# Reading a minibinder's interface with a dehydratase

The surface this binder covers is an exposed strand edge and a neighboring, largely hydrophobic patch formed by a helix and loops. It belongs to (3R)-hydroxymyristoyl-ACP dehydratase from Candidatus Accumulibacter. All structures here, and all verdicts on whether binding rises, falls or holds, come from computation rather than measurement.

Target sequence: MCLMPHVQQIRIDDTSATLQLTVVPSLDYFPGHFPNHPILPGVVQVDWVVRLARQYLGVRCTGFSALRALKFSAPILPGRRLSLQIDWSPERQCLDFAYCDGKRPMSSGQIFFAIGAAG

Starting binder, 73 residues: MSEFEEVIRYLSAEEGYAELEEYMEENFTIEEIEKIDNGRRIRVRVRDEENNRIIILFFPLEPLNSPLARLLQ

Computed backbone of the complex, before any changes:
């Protein structure tokens, strides 16, 4: 069972992380999505941000509130190597993220969590 | 009047998750996905620039066995 990307490199600076990821072709998200046209689901891209922020930035958050400014500019295909930028704002309870393939933006957005519970 | 047309749709949970997943797979700007009604419902706002429309979806937040339903909990 393969549900996460391979993290090649990571750089952490306070509340920000820059990750170099490989979207391994063996990920369980590709079969059936879509036949003859495998694409990483948009929801998985968002889920990975939350999981990686918890793992590498120690982000503690209580409940989902909103997603904003979600853009899926280009499909992420099996085998691609990507950069993922994650910026955590404790004051706003917000994760900002951007996936890029080199200079090409792939997806980006903001994930908001409930305020006042994350003490 | 050159403003965007608003199209409001009320969906079941299954229909809402499916339609939202489609928007997340295509080149759309999803301006907002938000929990409303004390966490019982989801409101989605999508800007469809190609057709000059704002699409607004409302659907119940239910514990379906889907990655999107889990993400929005």
């Amino acid at each position: 069972m393969c549900l996460m990307p391979h993290v090649q490199q990571i750089r952490i600076d306070d509340t920000s992380a820059t990750l170099q990821l490989t979207v391994v072709p063996s990920l369980d998200y590709f079969p059936g999505h879509f036949p003859n046209h495998p694409i990483l689901p948009g929801v998985v891209q968002v889920d990975w941000v939350v999981r990686l922020a918890r793992q590498y930035l120690g982000v503690r958050c209580t409940g989902f509130s909103a997603l904003r400014a979600l853009k899926f500019s280009a499909p992420i295909l099996p085998g691609r190597r990507l950069s993922l930028q994650i910026d955590w704002s404790p004051e706003r309870q917000c994760l900002d993220f951007a996936y890029c393939d080199g200079k090409r933006p792939m997806s980006s957005g903001q994930i908001f969590f409930a305020i006042g519970a994350a003490g | 009047m050159s403003e965007f047309e608003e199209v409001i749709r009320y969906l079941s949970a299954e229909e809402g998750y499916a339609e939202l997943e489609e928007y997340m797979e295509e080149n759309f700007t999803i301006e907002e996905i938000e929990k409303i009604d004390n966490g019982r419902r989801i409101r989605v706002r999508v800007r469809d620039e190609e057709n000059n429309r704002i699409i607004i979806l409302f659907f119940p937040l239910e514990p379906l066995n889907s990655p999107l339903a889990r993400l929005l909990q």

The binder's second strand pairs with the target's S65 to L70, while its two helices rest against the patch around the target's V43. Each step makes one or more swaps in the parent sequence, the best binder so far, and is compared with it.

## Step 1: N27G

The binder's loop residue N27 grazes the target's F72 and S73. What happens when glycine replaces it?

Prediction: The swap is computed to be strongly unfavorable. No reliable binding pose emerges. Glycine may loosen the loop between the first helix and the pairing strand, but such slight contacts do not explain the loss.

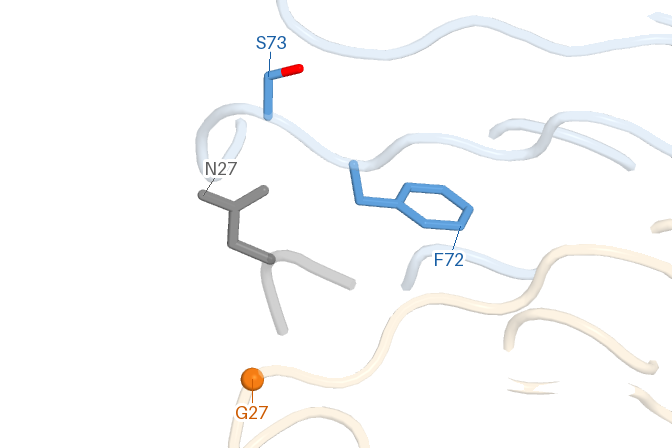
N27G laid onto the earlier pose, with the old side chain gray, the new residue orange and the target's F72 and S73 blue. Dashes in these pictures mark polar contacts in a single prediction; the text counts only contacts that most of the models share.

## Step 2: N27G/E32D

The binder's N27 brushes the target's F72 and S73, and its strand residue E32 forms a salt bridge with the target's R68. How does glycine fare alongside a shorter acid?

Prediction: The pair comes out far behind, again without a dependable pose. N27G does this alone, so the effect of E32D cannot be read.

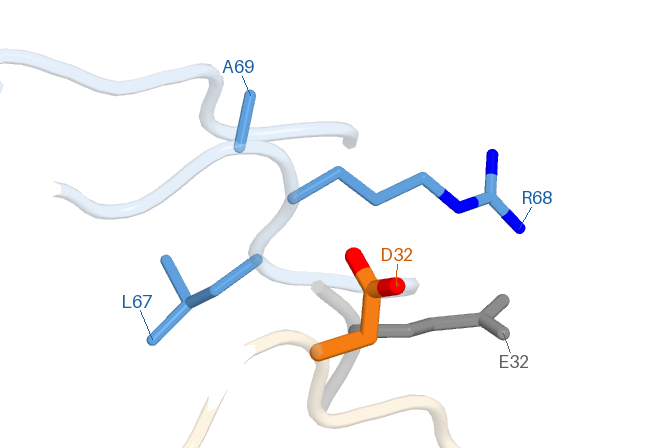
E32D beside the target's L67, R68 and A69.

## Step 3: K35E

In the binder's pairing strand, K35 lies against the target's F64 and makes a backbone hydrogen bond with S65. What does reversing its charge do?

Prediction: Computed binding falls sharply. E35 still touches F64, but the bond to S65 disappears. Lysine may hold this end of the strand in place better than glutamate does.

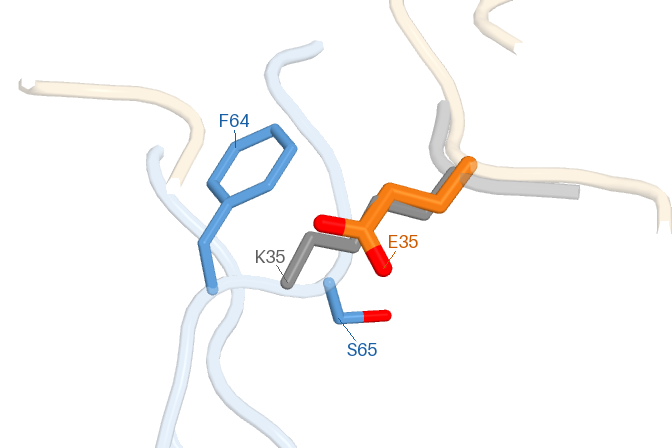
K35E with the target's F64 and S65.

## Step 4: E34H

The binder's E34, in the same strand, rests on the target's A66. Can histidine take its place?

Prediction: This variant lands far behind the parent sequence. H34 finds no lasting contact, the pose shifts, and the binder's K35 loses its backbone bond to the target's S65. The ring may disturb the strand pairing.

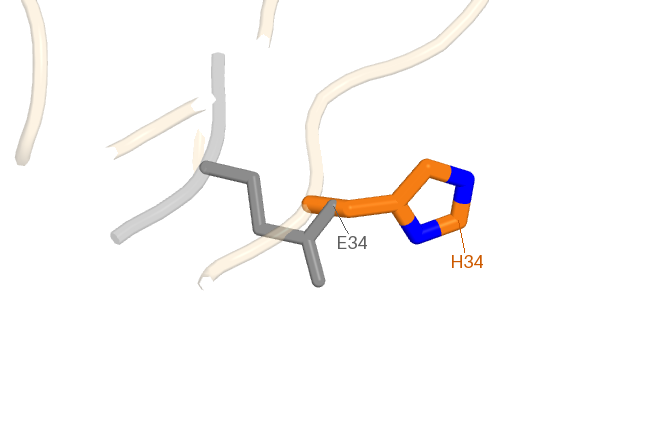
E34H, with the old binder laid onto the new pose and no target residue close enough to draw.

## Step 5: M1G

M1, at the binder's N terminus, has no stable contact with the target. Does removing its side chain matter?

Prediction: The swap comes out ahead and joins the parent sequence. G1 makes no contact either. The binder's E26 now meets the target's S73, while its E25 stops packing on H33 and P41 and loses its bond to the G42 backbone. These changes do not readily explain the gain.

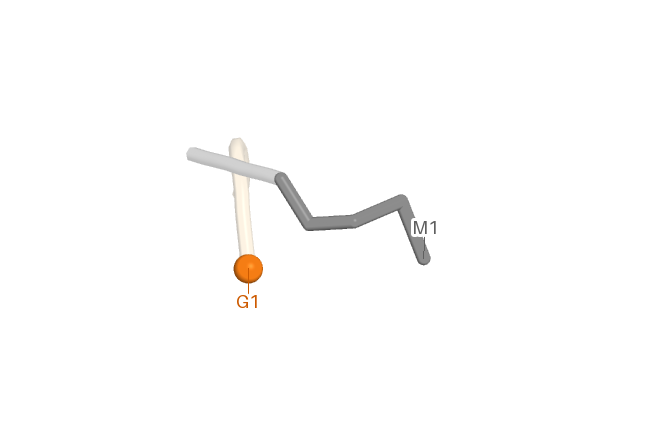
M1G, with the old binder laid onto the new pose and no target residue within drawing range.

## Step 6: E31R/L72V

The binder's E31 pairs through its backbone with the target's A69, and L72, in its second helix, leans on the target's F64. What follows from a charge reversal and a smaller hydrophobe?

Prediction: Together they are computed to be highly unfavorable. Both contacts survive. The binder's E25 regains the target's G42 backbone and its E34 bridges to R68, while its E26 leaves S73. Arginine may be repelled by the target's R68, or valine may cover F64 less well; the step cannot separate them.

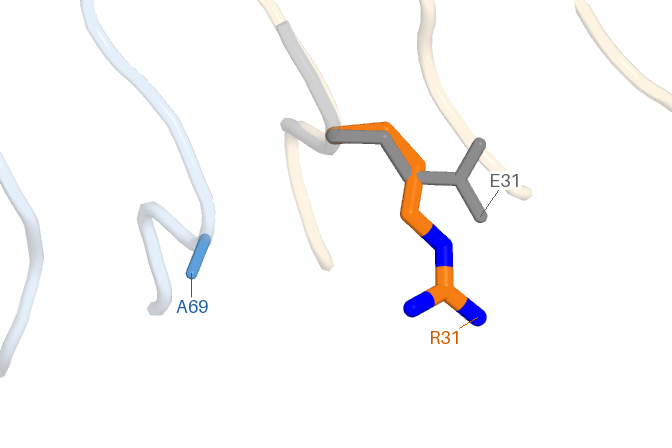
E31R next to the target's A69.

## Step 7: E25D/V44S

E25, in the binder's first helix, now only skims the target's F72, and V44, in its third strand, has no steady partner on the target. How do aspartate and serine fare?

Prediction: The pair is computed to be favorable, and both swaps are carried forward. D25 hydrogen-bonds to the target's H33 and the backbone of G42, while S44 stays off the interface. The binder's E34 gains a salt bridge with the target's R68, and its E26 loses S73. The shorter acid plausibly fits this polar site better, though V44S may contribute.

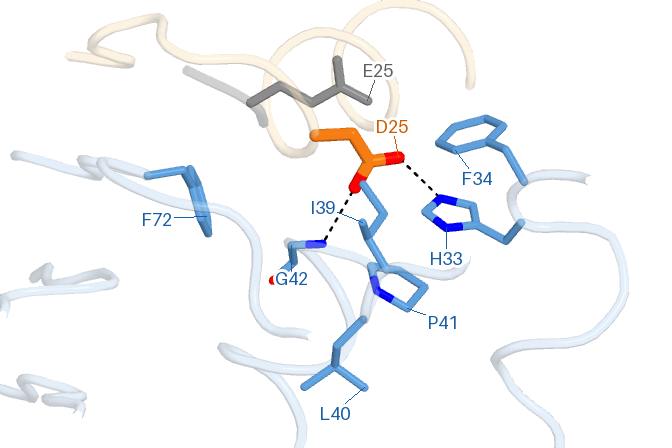
E25D among target residues including H33, F34, P41, G42 and F72.

## Step 8: N27G

The binder's N27 still lightly touches the target's F72 and S73. What does glycine do now that the parent sequence carries M1G/E25D/V44S?

Prediction: This time it comes out ahead and is kept. G27 just grazes F72, and the binder's E21 settles against the target's V43. Perhaps a helix anchored by D25 can profit from a flexible loop. The reversal from step 1 shows how much a swap can depend on the rest of the sequence.

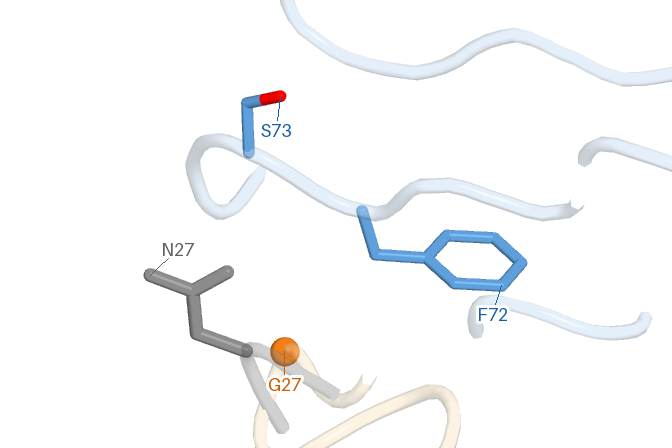
N27G near the target's F72 and S73.

## Step 9: E31I

The binder's E31 holds the target's A69 by a backbone hydrogen bond. What if its side chain becomes hydrophobic?

Prediction: Computed binding is essentially unchanged, so the parent sequence stays. I31 keeps the bond, and the binder's L71 picks up the target's D47. A main-chain bond needs no particular side chain, which probably explains the tolerance.

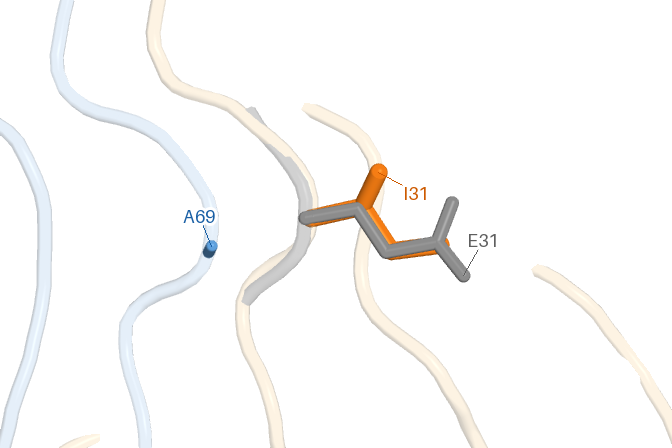
E31I beside the target's A69.

## Step 10: E31D

With the binder's E31 still paired to the target's A69, what does shortening the acid do?

Prediction: The variant finishes about level and is not adopted. D31 retains the backbone bond, again suggesting that the main chain does the work here.

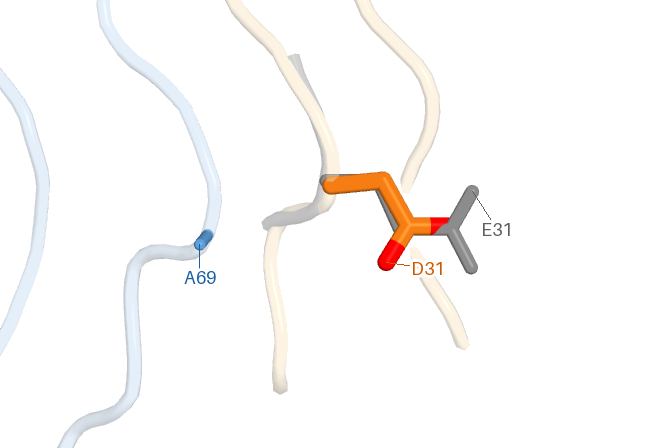
E31D with the target's A69.

## Step 11: M24I/E32R

M24, in the binder's first helix, nestles against the target's G42, V43 and F72, while the binder's E32 now only brushes L67 and R68. How do isoleucine and arginine compare?

Prediction: The pair comes out behind. I24 keeps G42 and F72 but misses V43, and R32 lies against R68. The binder's E21 also loses V43, and its D25 loses the G42 bond, although D25 gains the target's F34 and the binder's L71 gains V43 and D47. A poorer fit at position 24 or adjacent positive charges could be responsible.

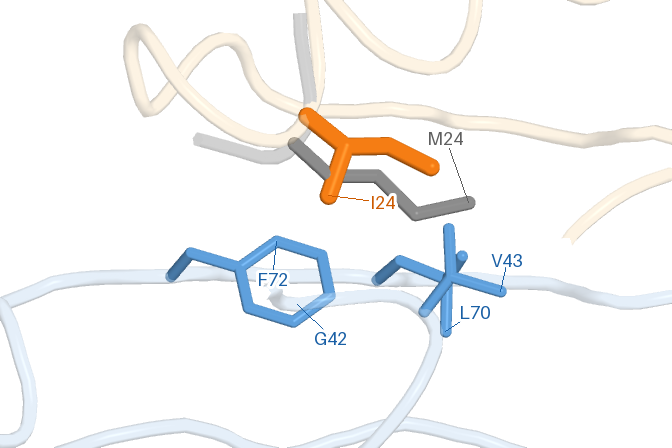
M24I with the target's G42, V43, L70 and F72.

## Step 12: I8V/R53K

Neither I8, in the binder's first strand, nor R53, in its fourth, holds a contact with the target. Do conservative swaps there register?

Prediction: They are computed to be roughly neutral and are left out. V8 and K53 remain off the interface, with chemistry much like that of the originals.

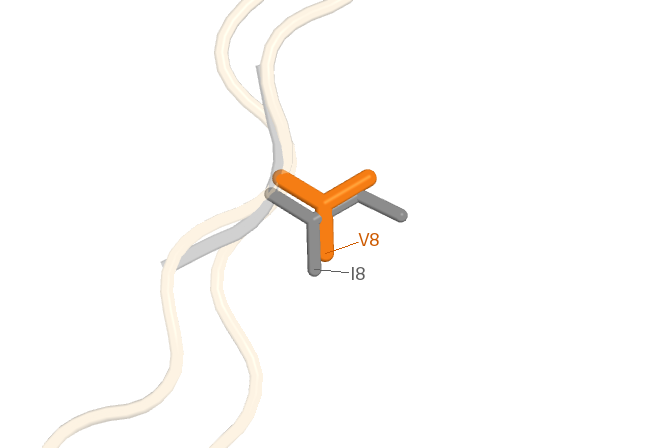
I8V, with no target residue near enough to draw.

## Step 13: E21L/M24F

The binder's E21 rests on the target's V43, and its M24 on G42, V43 and F72. What do leucine and phenylalanine bring to this patch?

Prediction: The combination is computed to be unfavorable. L21 keeps V43, and F24 holds methionine's partners while adding the target's L70. A rigid ring may fit awkwardly despite touching more, though E21L could share the cost.

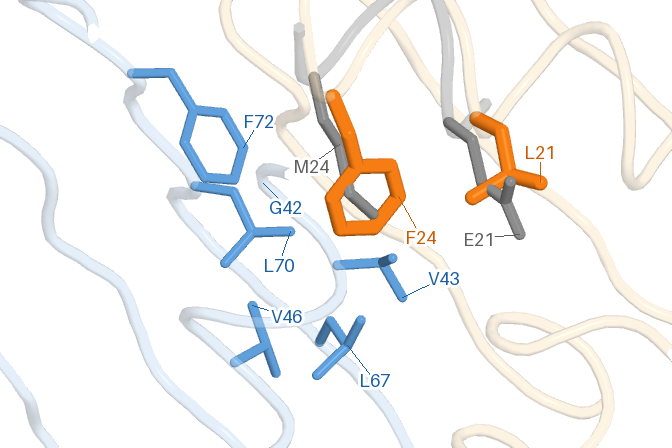
E21L/M24F facing target residues including G42, V43, L70 and F72.

## Step 14: M24L

Can leucine, similar in size, stand in for the binder's M24 against the target's G42, V43 and F72?

Prediction: Leucine comes out far behind. It touches the same residues, but the binder's E21 slips off V43. Shape seems to matter here: unbranched, flexible methionine probably settles where a branched side chain cannot.

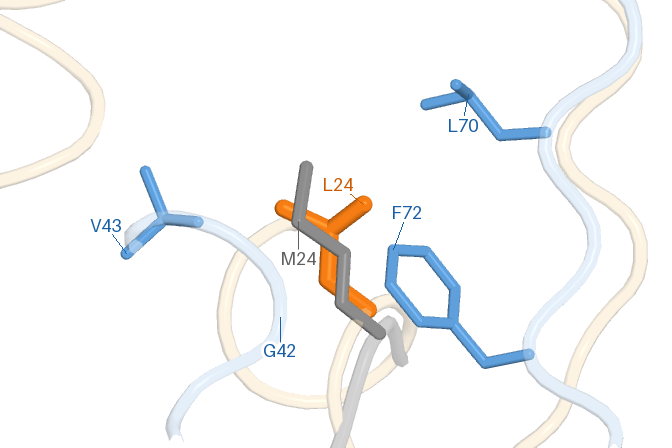
M24L against the target's G42, V43, L70 and F72.

## Step 15: T29Y

The binder's loop residue T29 makes only glancing contact with the target's L70 and K71. What does a large aromatic side chain do?

Prediction: Modelled binding holds about steady, and the parent sequence keeps threonine. Y29 lies across the target's A69, L70 and K71, but may be too exposed for that packing to add much.

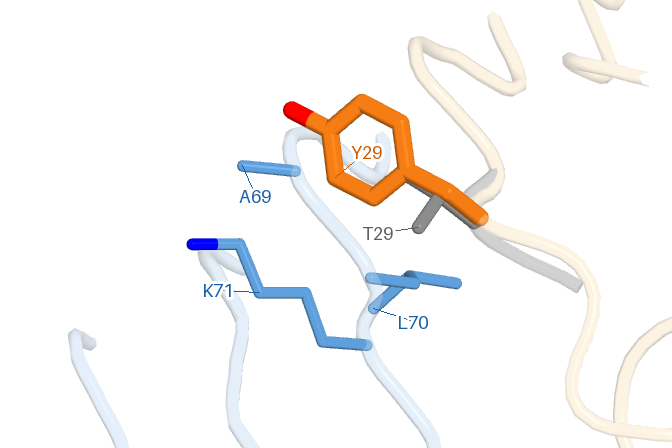
T29Y alongside the target's A69, L70 and K71.

## Step 16: M24Q

Glutamine is unbranched like methionine, but polar. How does it serve in place of the binder's M24, on the target's G42, V43 and F72?

Prediction: The swap is computed to be severely unfavorable, with no trustworthy pose. Burying an amide on this nonpolar surface probably leaves its hydrogen-bonding groups unsatisfied.

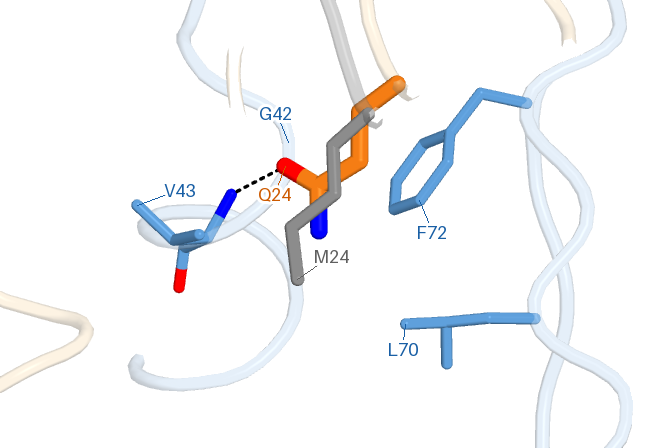
M24Q with the target's G42, V43, L70 and F72.

## Step 17: N52E/R53K

N52 and R53 sit in the binder's fourth strand, without lasting target contacts. Does adding an acid and exchanging one base for another matter?

Prediction: The result is close to a tie, and neither swap is retained. E52 and K53 also make no steady contact, so the target probably feels little of the change.

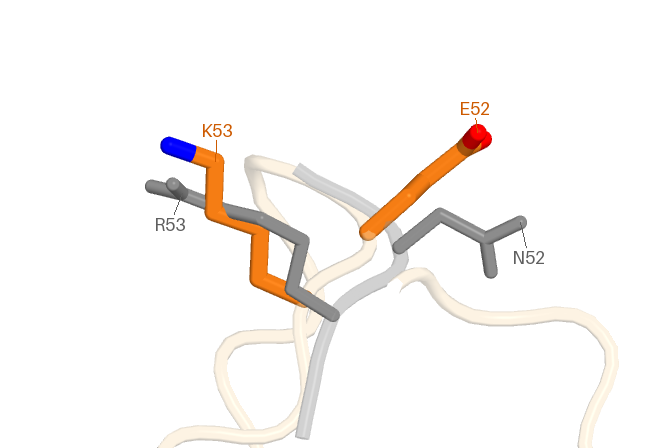
N52E/R53K, with no target residue close enough to draw.

## Step 18: G27I/L71F

The binder's G27 skims the target's F72, and L71, in its second helix, sits on the target's V46. What happens when both grow?

Prediction: The pair comes out about even and is not carried forward. I27 meets the target's S73, and F71 spreads over V46, D47, V50, F64 and L67. The binder's F28 gains a backbone bond with the target's F72 and its D25 touches F34, but its E21 loses V43. Gains and costs may cancel, and neither swap can be judged alone.

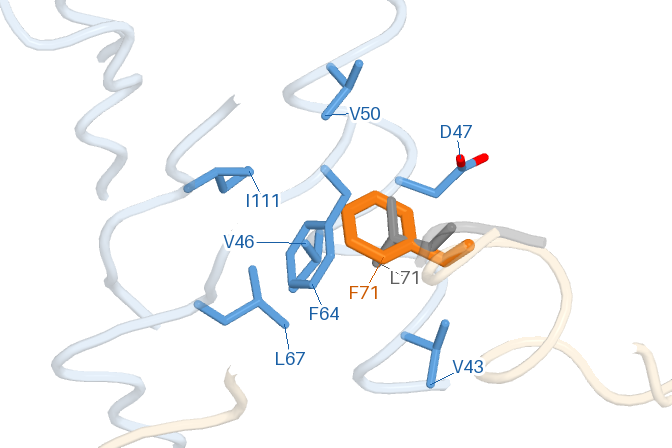
L71F among target residues including V46, D47, V50, F64 and L67.

## Step 19: E21V/L68V

The binder's E21 and L68 reach the target's V43 from different helices. What does valine do at both positions?

Prediction: This variant falls behind the parent sequence. V68 still touches V43, but V21 has no steady contact. Shorter reach or valine's weak preference for helices could explain the loss, through either swap.

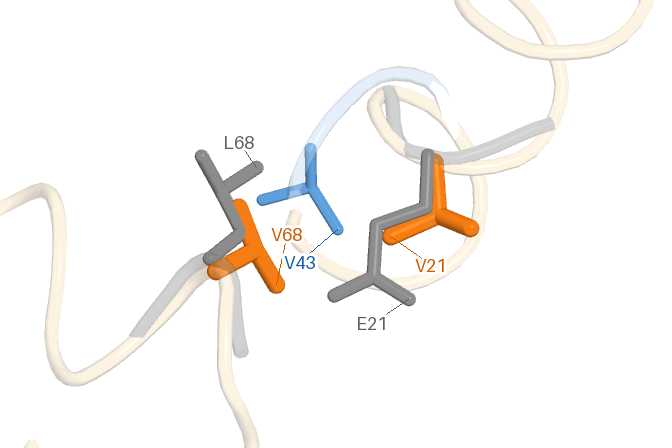
E21V/L68V near the target's V43.

## What this target wants from a binder

The best design is the one from step 8, carrying M1G/E25D/N27G/V44S. It comes out far ahead of the starting binder in the prediction, with a confidently modelled interface.

Final sequence: GSEFEEVIRYLSAEEGYAELEEYMDEGFTIEEIEKIDNGRRIRSRVRDEENNRIIILFFPLEPLNSPLARLLQ

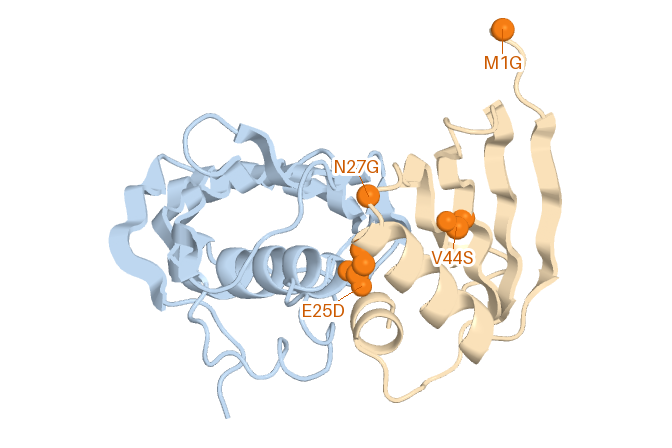
The final complex, with the target pale blue, the binder pale orange and side chains that differ from the start as orange spheres.

The predictions favor an intact strand pairing, in which the binder's I30, E31, I33 and K35 make backbone bonds with the target's L70, A69, L67 and S65, respectively. Binder position 31 accepts isoleucine or either acid. Its neighbors 34 and 35 appear choosier: glutamate at 34 can bridge to the target's R68, and lysine at 35 lies on F64. E34H and K35E are each computed to be very costly.

On the hydrophobic patch, the predictions favor methionine at binder position 24, against the target's G42, V43 and F72. Leucine and glutamine fare much worse, and pairs containing isoleucine or phenylalanine there also trail. The binder's E21, P67 and L68 help cover V43, while its L71 and L72 cover V46 and F64. Pairs that shorten positions 21, 68 or 72 to valine come out behind.

Beside the patch, the favored design places a short acid, D25, against the target's H33 and G42 backbone. Glycine at binder position 27 is favored only in the sequence already carrying M1G/E25D/V44S. Extra bulk, as in T29Y or G27I/L71F, brings no predicted gain, so the computed preference is for side chains that fit closely over those that simply touch more.